Scientist: The target is a C_GCAxxG_C_C family protein from Bacillota, and its sequence, possibly one domain of the whole, is this: MNALCPDLGTRAYFYETEWIKMSIQEEAVRLHSDGCNCAQCVLCACSKYTGLEKEISLAIACGFGGGVRCGEICGAISGAVMAIGAAAKQNMNGGGMANVASLTKKTTGAFREKFASVRCLDLKRAGVPCDELIAFGAETAEKLIKEERGE
The template we begin from is an antibody Fv, a heavy and a light variable domain: VH: QVQLQQSGAELAKPGASVNLSCKASGYTFTFEFIHWVKQRPGQGLEWIGYISLPNGATSYNQQFKDKATLTADKSSSTAYMQLSRLTYEDSSVYYCARESTNYYSDDDGLNVWGTGTTVTVSS VL: DVLMTQIPLSLPVSLGDQASISCRSSQNLDDDDTFTSLEWYLQKPGQSPKLLIYKISNRASGVPDRFSGSGSGTDFTLKISRVEAEDLGVYYCFQLLDRLATFGSGTKLEIK

A model of the two together, with the target as the first chain:
Amino acid sequence: MNALCPDLGTRAYFYETEWIKMSIQEEAVRLHSDGCNCAQCVLCACSKYTGLEKEISLAIACGFGGGVRCGEICGAISGAVMAIGAAAKQNMNGGGMANVASLTKKTTGAFREKFASVRCLDLKRAGVPCDELIAFGAETAEKLIKEERGE
Amino acid sequence: QVQLQQSGAELAKPGASVNLSCKASGYTFTFEFIHWVKQRPGQGLEWIGYISLPNGATSYNQQFKDKATLTADKSSSTAYMQLSRLTYEDSSVYYCARESTNYYSDDDGLNVWGTGTTVTVSS
Amino acid sequence: DVLMTQIPLSLPVSLGDQASISCRSSQNLDDDDTFTSLEWYLQKPGQSPKLLIYKISNRASGVPDRFSGSGSGTDFTLKISRVEAEDLGVYYCFQLLDRLATFGSGTKLEIK
């Protein structure tokens, strides 16, 4: 039993008298406040693009928190890359694998441009807030998925 | 090869301030942190704090937060420490040291040290 | 604040002896949710400190294999299998937990 992340895939929530529209960045940060790690936050926030069941997204992203648990690749990057791959939905005969490689380089490039590093250890040591990384990861994944789809 | 060149010895009166410098040479700055370490004569090492060179963020030992101010100039690859309101207890050797996360190096930690700057506070 | 306790404070040896230095942290350094490193430094008389070991057990470049580090949690050890004259000086453990760091008090390795 994983007590760190609630199952969000089977519930609808009303937070006030009106429906609240949330950006993908806001949803990813909300998931972090609910106990999800950086990779889980970004992947789960992208569910409308990935089509993955929430419990599957939580499970596959769980190990990528904390820079794959060793301070290496930032979990927000890992979550974004998993979201892009799932959203590509390529069969064995398609070209989607080549596009995912290109989008992955764009994702790591965007983080390197904005934060000067892709390593979780560096970013934490430099005092970059986790929610900023999470928001940027979700935003970047959404942008790249939309561009690839012509949206 | 990376080297850290520290500024020369300082002689100051109680109550004054001094500025110490630590210039990195032998590379273009990447993602690096410059740490500062105090050593009183015959005593051990005391960690003061570090500065993140990419974004200027600092972190301090609580005991030094009102004593030391860390800054950096990326264009000159130089880190600075100002020591304020000097007392006789501030007489020490002050080292700078580089923490680098260059993935081409296997060494983490404070892998390059300056030779130290001696600060003497006397009336 | 993480306190680093070193034992012994002074370690007299004969050349060729094995030496063992202990370092204990007041906090567990293996926390999966934080990034920390445990390192060992040697300061020879009149010199700057020099990195020997990082991430508990990895020897820095140029450090002889007679130096080894081990430990987990709160207890860490530096061993020197055969002390040579060039190994004399003061040894410090050092931890960096997220954004705050601490040196141990030091262990002076000296001739009996």
Where does it sit on the target?

Colleague: On a patch built from the helix residues Arg112, Phe115, Leu121, Asp122, Lys124, Arg125 and Ala126, plus loop residues around Gly66 to Gly71, Ala116 to Arg119, and Gly127 to Val128. Binder residues carry H: for the heavy chain or L: for the light chain, numbered sequentially along each; target residues have no prefix. Every structure here, and every statement about binding, is a computed prediction, not a measurement.

Scientist: First trial: H:Pro54→Ile + H:Thr101→Asp + L:Phe35→His + L:Leu96→Phe. In the template, H:Pro54 in CDR-H2 grazes Ala116, and H:Thr101 in CDR-H3 hydrogen-bonds to Asp122. L:Phe35 in CDR-L1 lies against Cys70, Gly71, Cys120 and Leu121, and L:Leu96 in CDR-L3 against Arg125. Harmful or helpful?

Colleague: Harmful, apparently, with a large predicted loss. The template stays. The model finds no trustworthy placement, so there are no new contacts to read. One plausible problem is H:Asp101, which would bring a negative charge towards Asp122.

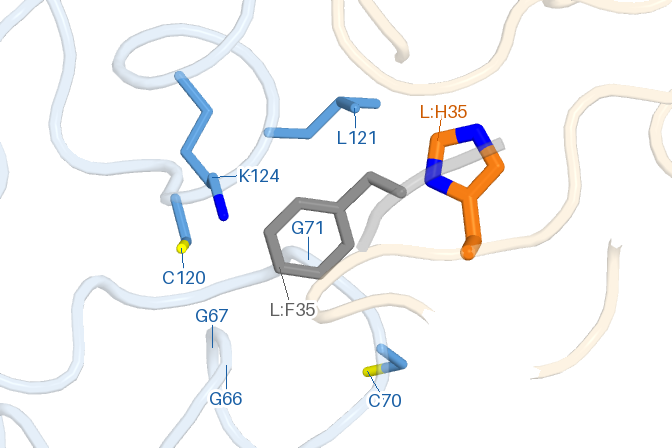
L:Phe35→His laid onto the earlier design's pose, near Cys70, Gly71, Cys120 and Leu121; the old side chain is gray, the new one orange and the target's residues blue. Only one of the repeated predictions is pictured each time, with dashes for its possible hydrogen bonds; the text goes by what most predictions agree on, which may be fewer bonds.

Scientist: True or false: compared with the template, H:Phe31→Ile + H:Glu99→Leu + H:Thr101→Gln + L:Asp98→Tyr changes binding very little? H:Phe31, in CDR-H1, covers Ala116, Ser117, Asp122 and Ala126. H:Glu99 forms a salt bridge with Arg125, H:Thr101 bonds to Asp122, and the backbone of L:Asp98 hydrogen-bonds to Arg125.

Colleague: False; predicted binding deteriorates badly, and the template is unchanged. Again the pose can't be trusted. Leucine has no charge to offer Arg125, which may be part of the trouble, but four replacements came together.

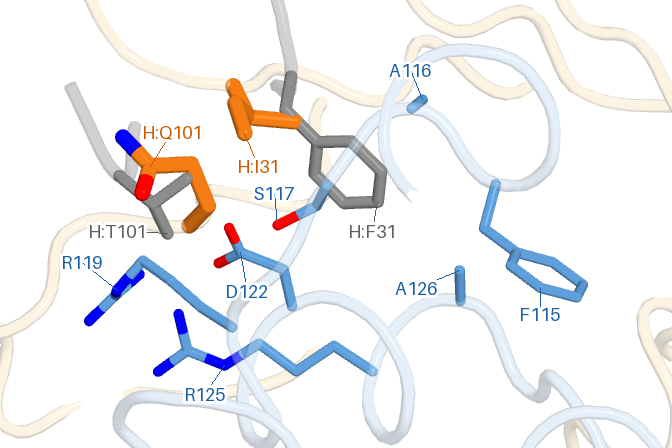
H:Phe31→Ile and H:Thr101→Gln, with Ala116, Ser117, Asp122 and Ala126 among the target residues.

Scientist: What's the likely effect of H:Ser52→Leu + H:Glu99→Arg + L:Phe35→Ile + L:Leu96→Arg? H:Ser52, in CDR-H2, rests on Ala126; the other three have the contacts you know.

Colleague: Likely a large loss in binding, by prediction, so the template holds. No reliable pose emerges here either. Two of the new side chains are arginines, at positions that had faced Arg125, so repulsion between like charges is a reasonable suspicion.

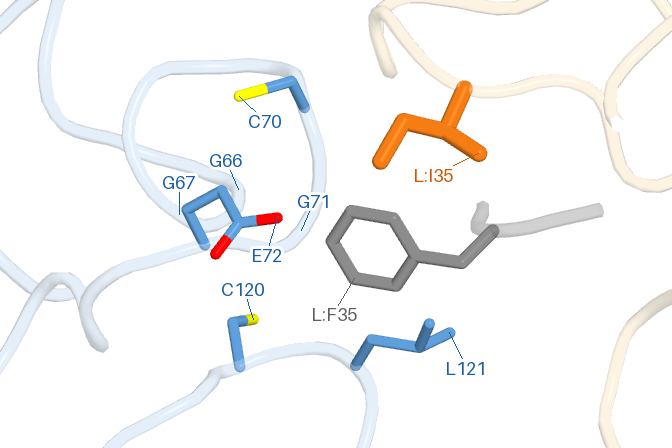
L:Phe35→Ile laid onto the earlier design's pose, with Gly66, Cys70, Gly71 and Leu121 among the target residues.

Scientist: Is L:Leu97→Ala + L:Asp98→Thr something I'd regret ordering, binding-wise? Both are in CDR-L3. L:Leu97 has no steady contact, while L:Asp98 gives its backbone bond to Arg125.

Colleague: No, it improves predicted binding, and it becomes the template. L:Thr98 keeps the backbone bond and also rests on Lys124; L:Ala97 adds a backbone bond to Arg125, and H:Ala57 now meets Ala126. Lost are a salt bridge from L:Asp33 to Arg69 and the packing of L:Arg99 on Gly127. The added contacts near Arg125 and Lys124 may outweigh those.

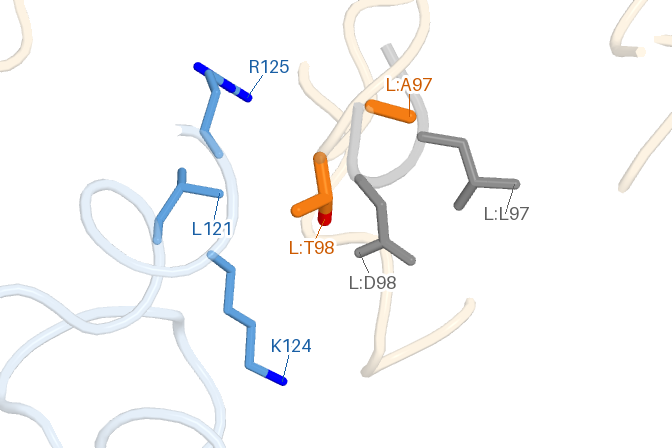
L:Asp98→Thr and L:Leu97→Ala, with Leu121, Lys124 and Arg125.

Scientist: What's the verdict on H:Phe31→Met + H:Thr101→Ser + H:Asp106→Tyr + L:Asp30→Glu? H:Phe31 still covers its four residues, and H:Thr101 now bonds to both Arg119 and Asp122. H:Asp106 and L:Asp30 touch nothing steadily.

Colleague: Favourable: predicted binding improves, and this is the new template. H:Met31 covers the same four residues, so a flexible nonpolar chain seems to suit that spot. H:Ser101 loses its steady contact, H:Tyr106 only brushes Glu72, and L:Glu30 stays clear. The contacts don't explain the gain.

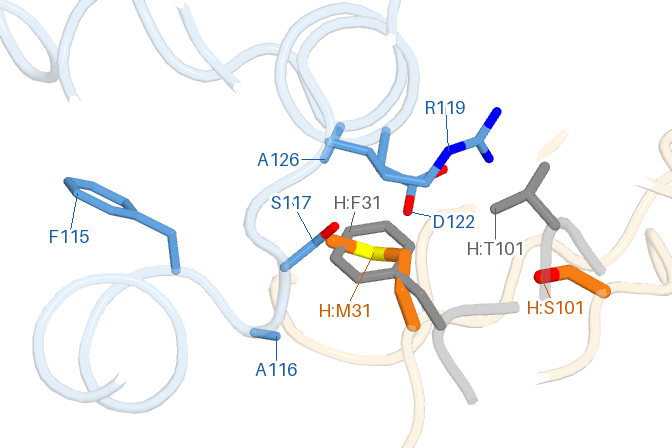
H:Phe31→Met and H:Thr101→Ser, with Ala116, Ser117, Arg119, Asp122 and Ala126 among the target residues.

Scientist: Does H:Tyr103→Glu + L:Leu96→Gln weaken the interaction? H:Tyr103, in CDR-H3, just reaches Arg112, and L:Leu96 packs against Arg125.

Colleague: Yes, the prediction is weaker binding, so the template remains. Yet H:Glu103 gains a salt bridge with Arg112, and L:Gln96 hydrogen-bonds to Arg125. Meanwhile H:Glu99 loses its packing on Arg125, L:Phe35 its contact with Gly66, and L:Ala97 its backbone bond. H:Asp107 pairs with Arg119 but also sits near Asp122, a like charge. The new polar contacts probably don't repay what is lost.

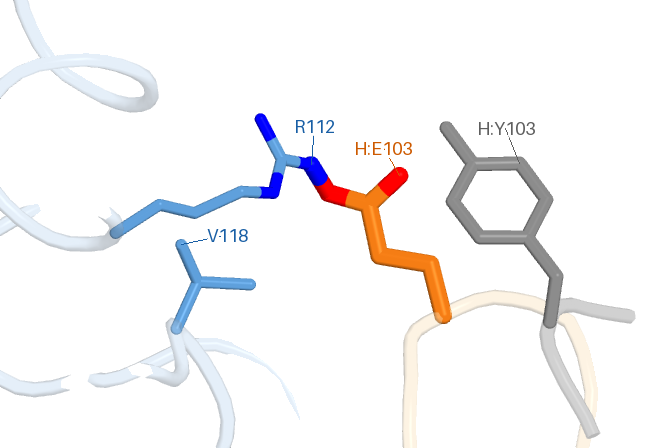
H:Tyr103→Glu, with Arg112 and Val118.

Scientist: Is H:Phe33→Leu + H:Glu99→Asn + L:Phe35→Leu + L:Leu96→Ile harmful or helpful? H:Phe33, in CDR-H1, packs on Asp122, Arg125 and Ala126. H:Glu99 both packs on and pairs with Arg125, L:Phe35 spans Gly66, Cys70, Gly71, Leu121 and Lys124, and L:Leu96 meets Arg125.

Colleague: Harmful, apparently: a large predicted drop, and no new template. H:Leu33 keeps only Arg125, L:Leu35 lets go of Gly66 and Lys124, and L:Ile96 still packs on Arg125. H:Asn99 has no steady contact, perhaps because it is uncharged and can't form the salt bridge.

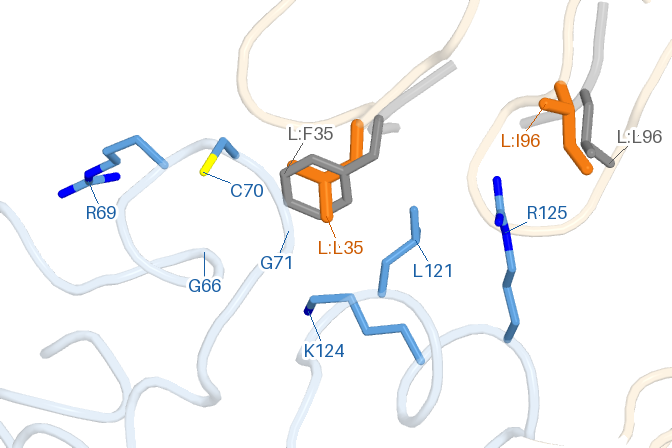
L:Phe35→Leu and L:Leu96→Ile, with Gly66, Cys70, Gly71, Leu121 and Arg125 among the target residues.

Scientist: True or false: H:Asn55→Arg + H:Tyr103→Lys + H:Tyr106→Thr + L:Ala97→Ile changes binding very little against the template? The side chain of H:Asn55, in CDR-H2, hydrogen-bonds to the backbone of Ala126. H:Tyr103 skims Arg112, H:Tyr106 skims Glu72, and L:Ala97 has its backbone bond to Arg125.

Colleague: False; predicted binding deteriorates, and the template stands. H:Arg55 packs on Val128 instead, H:Thr106 and L:Ile97 have no steady contact, and L:Thr98 loses Leu121 and Lys124. H:Lys103 ends up near Arg112, where two positive charges likely repel.

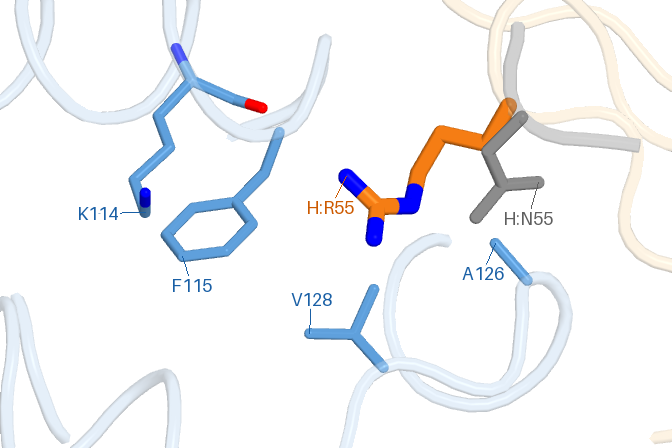
H:Asn55→Arg, with Lys114, Phe115, Ala126 and Val128.

Scientist: What's the likely effect of H:Phe33→Tyr + H:Ser52→Arg + H:Tyr106→Arg + L:Arg99→Asn? H:Phe33 and H:Ser52 both touch Ala126, H:Tyr106 barely meets Glu72, and L:Arg99 packs on Arg125 and hydrogen-bonds to its backbone.

Colleague: Likely a large loss in predicted binding; the template is kept. H:Tyr33 does hydrogen-bond to Asp122, and H:Arg52 forms a salt bridge with it. But the whole pose shifts, H:Met31 comes away from Ala116, Asp122 and Ala126, and neither H:Arg106 nor L:Asn99 holds a contact. The gains at Asp122 seem too costly in lost packing.

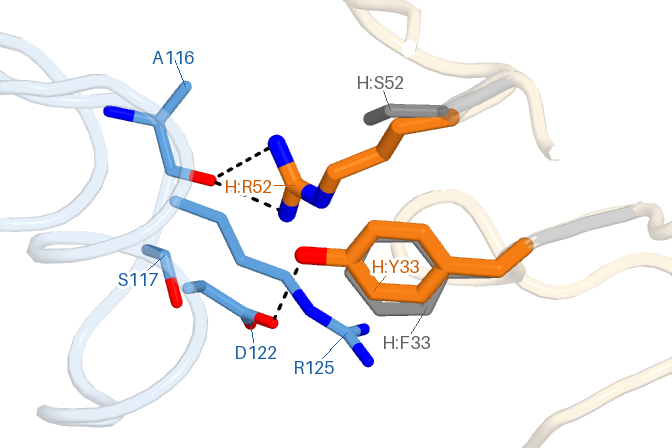
H:Phe33→Tyr and H:Ser52→Arg, the old binder laid onto the new pose, with Ala116, Ser117, Asp122 and Arg125.

Scientist: Would I regret ordering H:Met31→Gln + H:Tyr106→Trp + H:Asp108→Glu + L:Phe35→Arg? H:Met31 and L:Phe35 have their broad nonpolar contacts, H:Asp108 pairs with Arg119, and H:Tyr106 is still marginal.

Colleague: Probably; predicted binding gets much worse, and the template stays put. There is no dependable pose to inspect. L:Arg35 would place a positive charge where the phenylalanine lies beside Lys124, which may well be unfavourable.

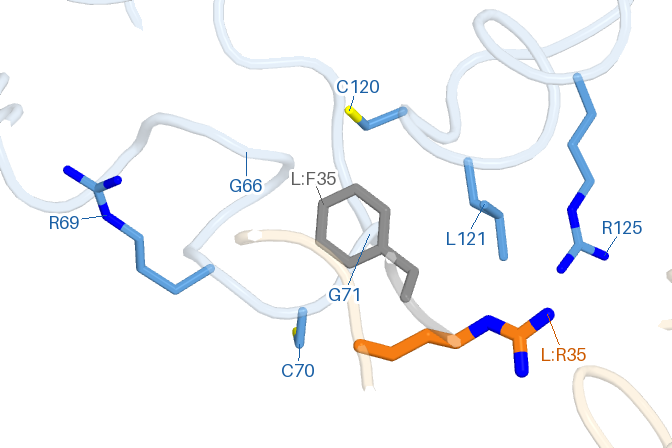
L:Phe35→Arg, with Gly66, Cys70, Gly71, Leu121 and Arg125 among the target residues.

Scientist: What's the verdict on H:Tyr50→Trp + H:Asn55→Gly? Both are in CDR-H2. H:Tyr50 packs on Arg125 and hydrogen-bonds to its backbone, and H:Asn55 bonds to the backbone of Ala126.

Colleague: Unfavourable, with much weaker predicted binding, so nothing carries forward. The model can't place this variant convincingly. Glycine has no side chain to replace the asparagine's hydrogen bond, though the tryptophan could equally be to blame.

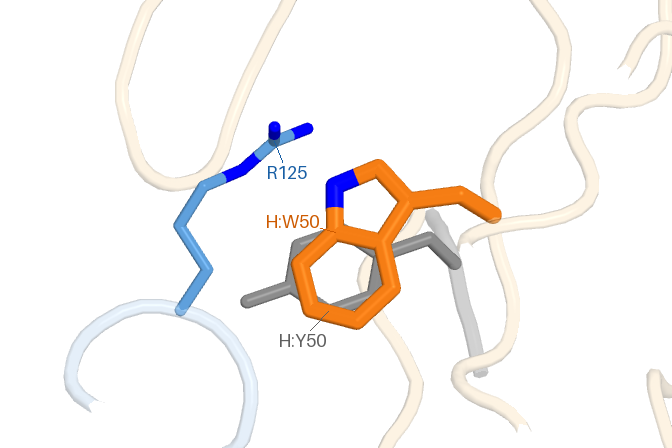
H:Tyr50→Trp, with Arg125.

Scientist: Does H:Phe29→Ser + H:Ser52→Ala + H:Ser105→Asn + H:Tyr106→Asp weaken the interaction? Only H:Ser52, on Ala126, has a firm contact; H:Tyr106 grazes Glu72, and the other two touch nothing steadily.

Colleague: No, the interaction is predicted to tighten, and this is now the template. H:Ala52 still packs on Ala126, where a small nonpolar side chain seems a natural fit. The other three new residues make no steady contact, but H:Thr30 gains a hydrogen bond to the backbone of Ala116. Which replacement matters most can't be told.

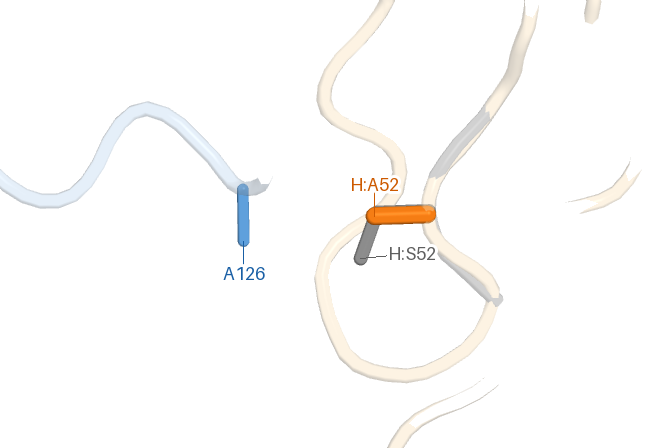
H:Ser52→Ala, with Ala126.

Scientist: Is H:Phe33→Pro + H:Asn102→Arg + L:Asp32→Glu + L:Phe35→Tyr harmful or helpful? H:Phe33 packs on Asp122, Arg125 and Ala126, and L:Phe35 on Gly66, Arg69, Cys70 and Gly71. H:Asn102 and L:Asp32 have no steady contact.

Colleague: Harmful, apparently, and the predicted loss is large. The template is untouched. With no credible pose, the cause stays open; proline's lack of an aromatic ring at H:33 is one candidate.

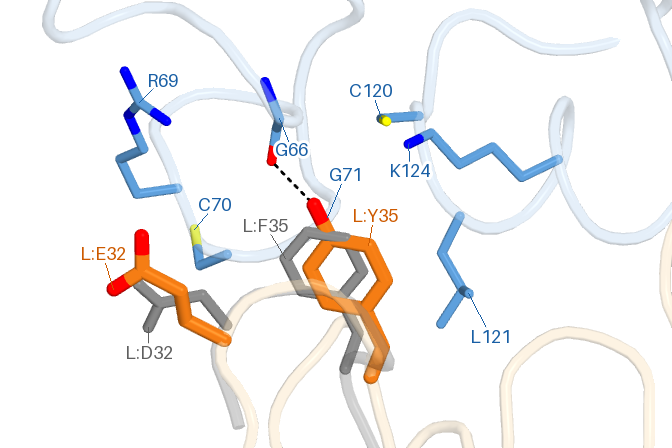
L:Phe35→Tyr and L:Asp32→Glu, with Gly66, Arg69, Cys70 and Gly71 among the target residues.

Scientist: True or false: H:Phe33→Tyr + H:Ala52→Gly + H:Tyr103→Ile + L:Phe35→Leu leaves binding much as in the template? There, H:Ala52 packs on Ala126, H:Tyr103 hydrogen-bonds to Arg112, and the two phenylalanines are as before.

Colleague: False; predicted binding deteriorates sharply, and the template survives. The pose shifts. H:Tyr33 bonds to Asp122 and packs on Leu121 and Arg125, L:Leu35 moves to Gly66, Leu121 and Lys124, and L:Arg99 gains contacts with Arg125 and Gly127. But H:Ile103 only grazes Cys70 and Glu72, H:Thr30 loses its bond, and H:Met31 leaves Ala116 and Ser117. H:Gly52 touches nothing, presumably for want of a side chain.

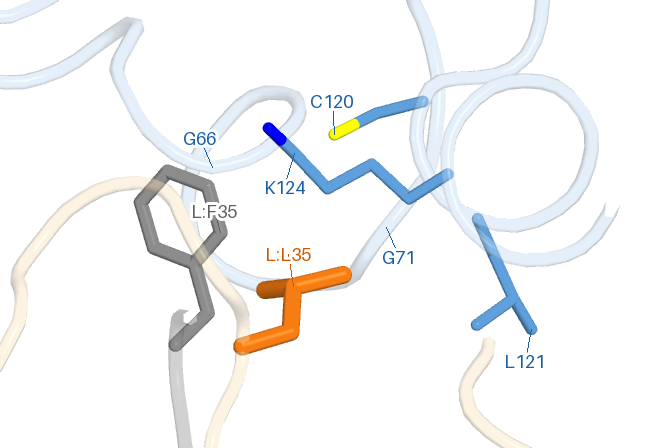
L:Phe35→Leu, the old binder laid onto the new pose, with Gly66, Gly71, Leu121 and Lys124 among the target residues.

Scientist: What's the likely effect of H:Thr30→Ser + H:Tyr103→Val + L:Leu96→Asn + L:Thr98→Asn? H:Thr30 packs on Ala116 and bonds to its backbone, H:Tyr103 bonds to Arg112, L:Leu96 packs on Arg125, and L:Thr98 reaches Leu121, Lys124 and Arg125.

Colleague: Likely a loss in predicted binding, so the template is retained. H:Ser30 keeps its hydrogen bond and L:Asn96 makes one to Arg125, but L:Asn98 has no steady contact, and L:Ala97 loses its backbone bond. H:Val103 has none either; its nonpolar side chain can't hydrogen-bond to Arg112.

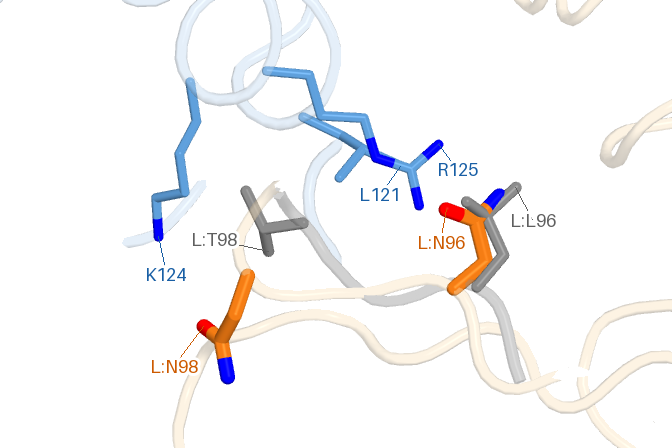
L:Thr98→Asn and L:Leu96→Asn, with Leu121, Lys124 and Arg125.

Scientist: So which design is the overall best?

Colleague: The one that brought in H:Ala52, predicted to bind far better than the starting antibody: VH: QVQLQQSGAELAKPGASVNLSCKASGYTSTMEFIHWVKQRPGQGLEWIGYIALPNGATSYNQQFKDKATLTADKSSSTAYMQLSRLTYEDSSVYYCARESSNYYNDDDGLNVWGTGTTVTVSS VL: DVLMTQIPLSLPVSLGDQASISCRSSQNLEDDDTFTSLEWYLQKPGQSPKLLIYKISNRASGVPDRFSGSGSGTDFTLKISRVEAEDLGVYYCFQLATRLATFGSGTKLEIK

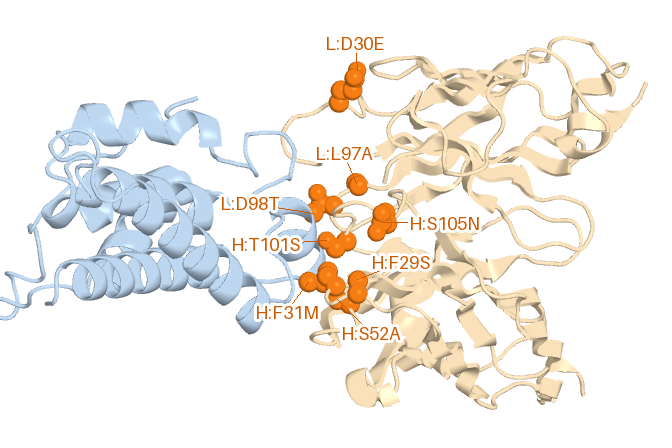
The whole final complex, target in pale blue and binder in pale orange, with the side chains that differ from the start as orange spheres.

Scientist: What does this target want from a binder, then?

Colleague: The predictions favor a nonpolar centre framed by a few well-placed polar contacts. Keep phenylalanine at H:33 and L:35; every substitute tried there, even tyrosine or leucine, came with a large loss, though always alongside other changes. H:31 accepts methionine, while H:52 wants something small like alanine, not glycine, leucine or arginine.

Around Arg125, keep H:Glu99 for its charge, H:Tyr50 and L:Leu96 for packing, and L:Ala97 and L:Thr98 for their backbone bonds. H:Asn55 holds the backbone of Ala126, and H:Tyr103 reaches Arg112. Substitutes at these positions appeared only in losing combinations, so their individual blame is uncertain.

Avoid placing positive charge against Arg112 or Arg125, or negative charge near Asp122. And don't count a new salt bridge as a gain by itself: those to Arg112 and Asp122 both arrived in designs predicted to bind worse, with packing lost elsewhere.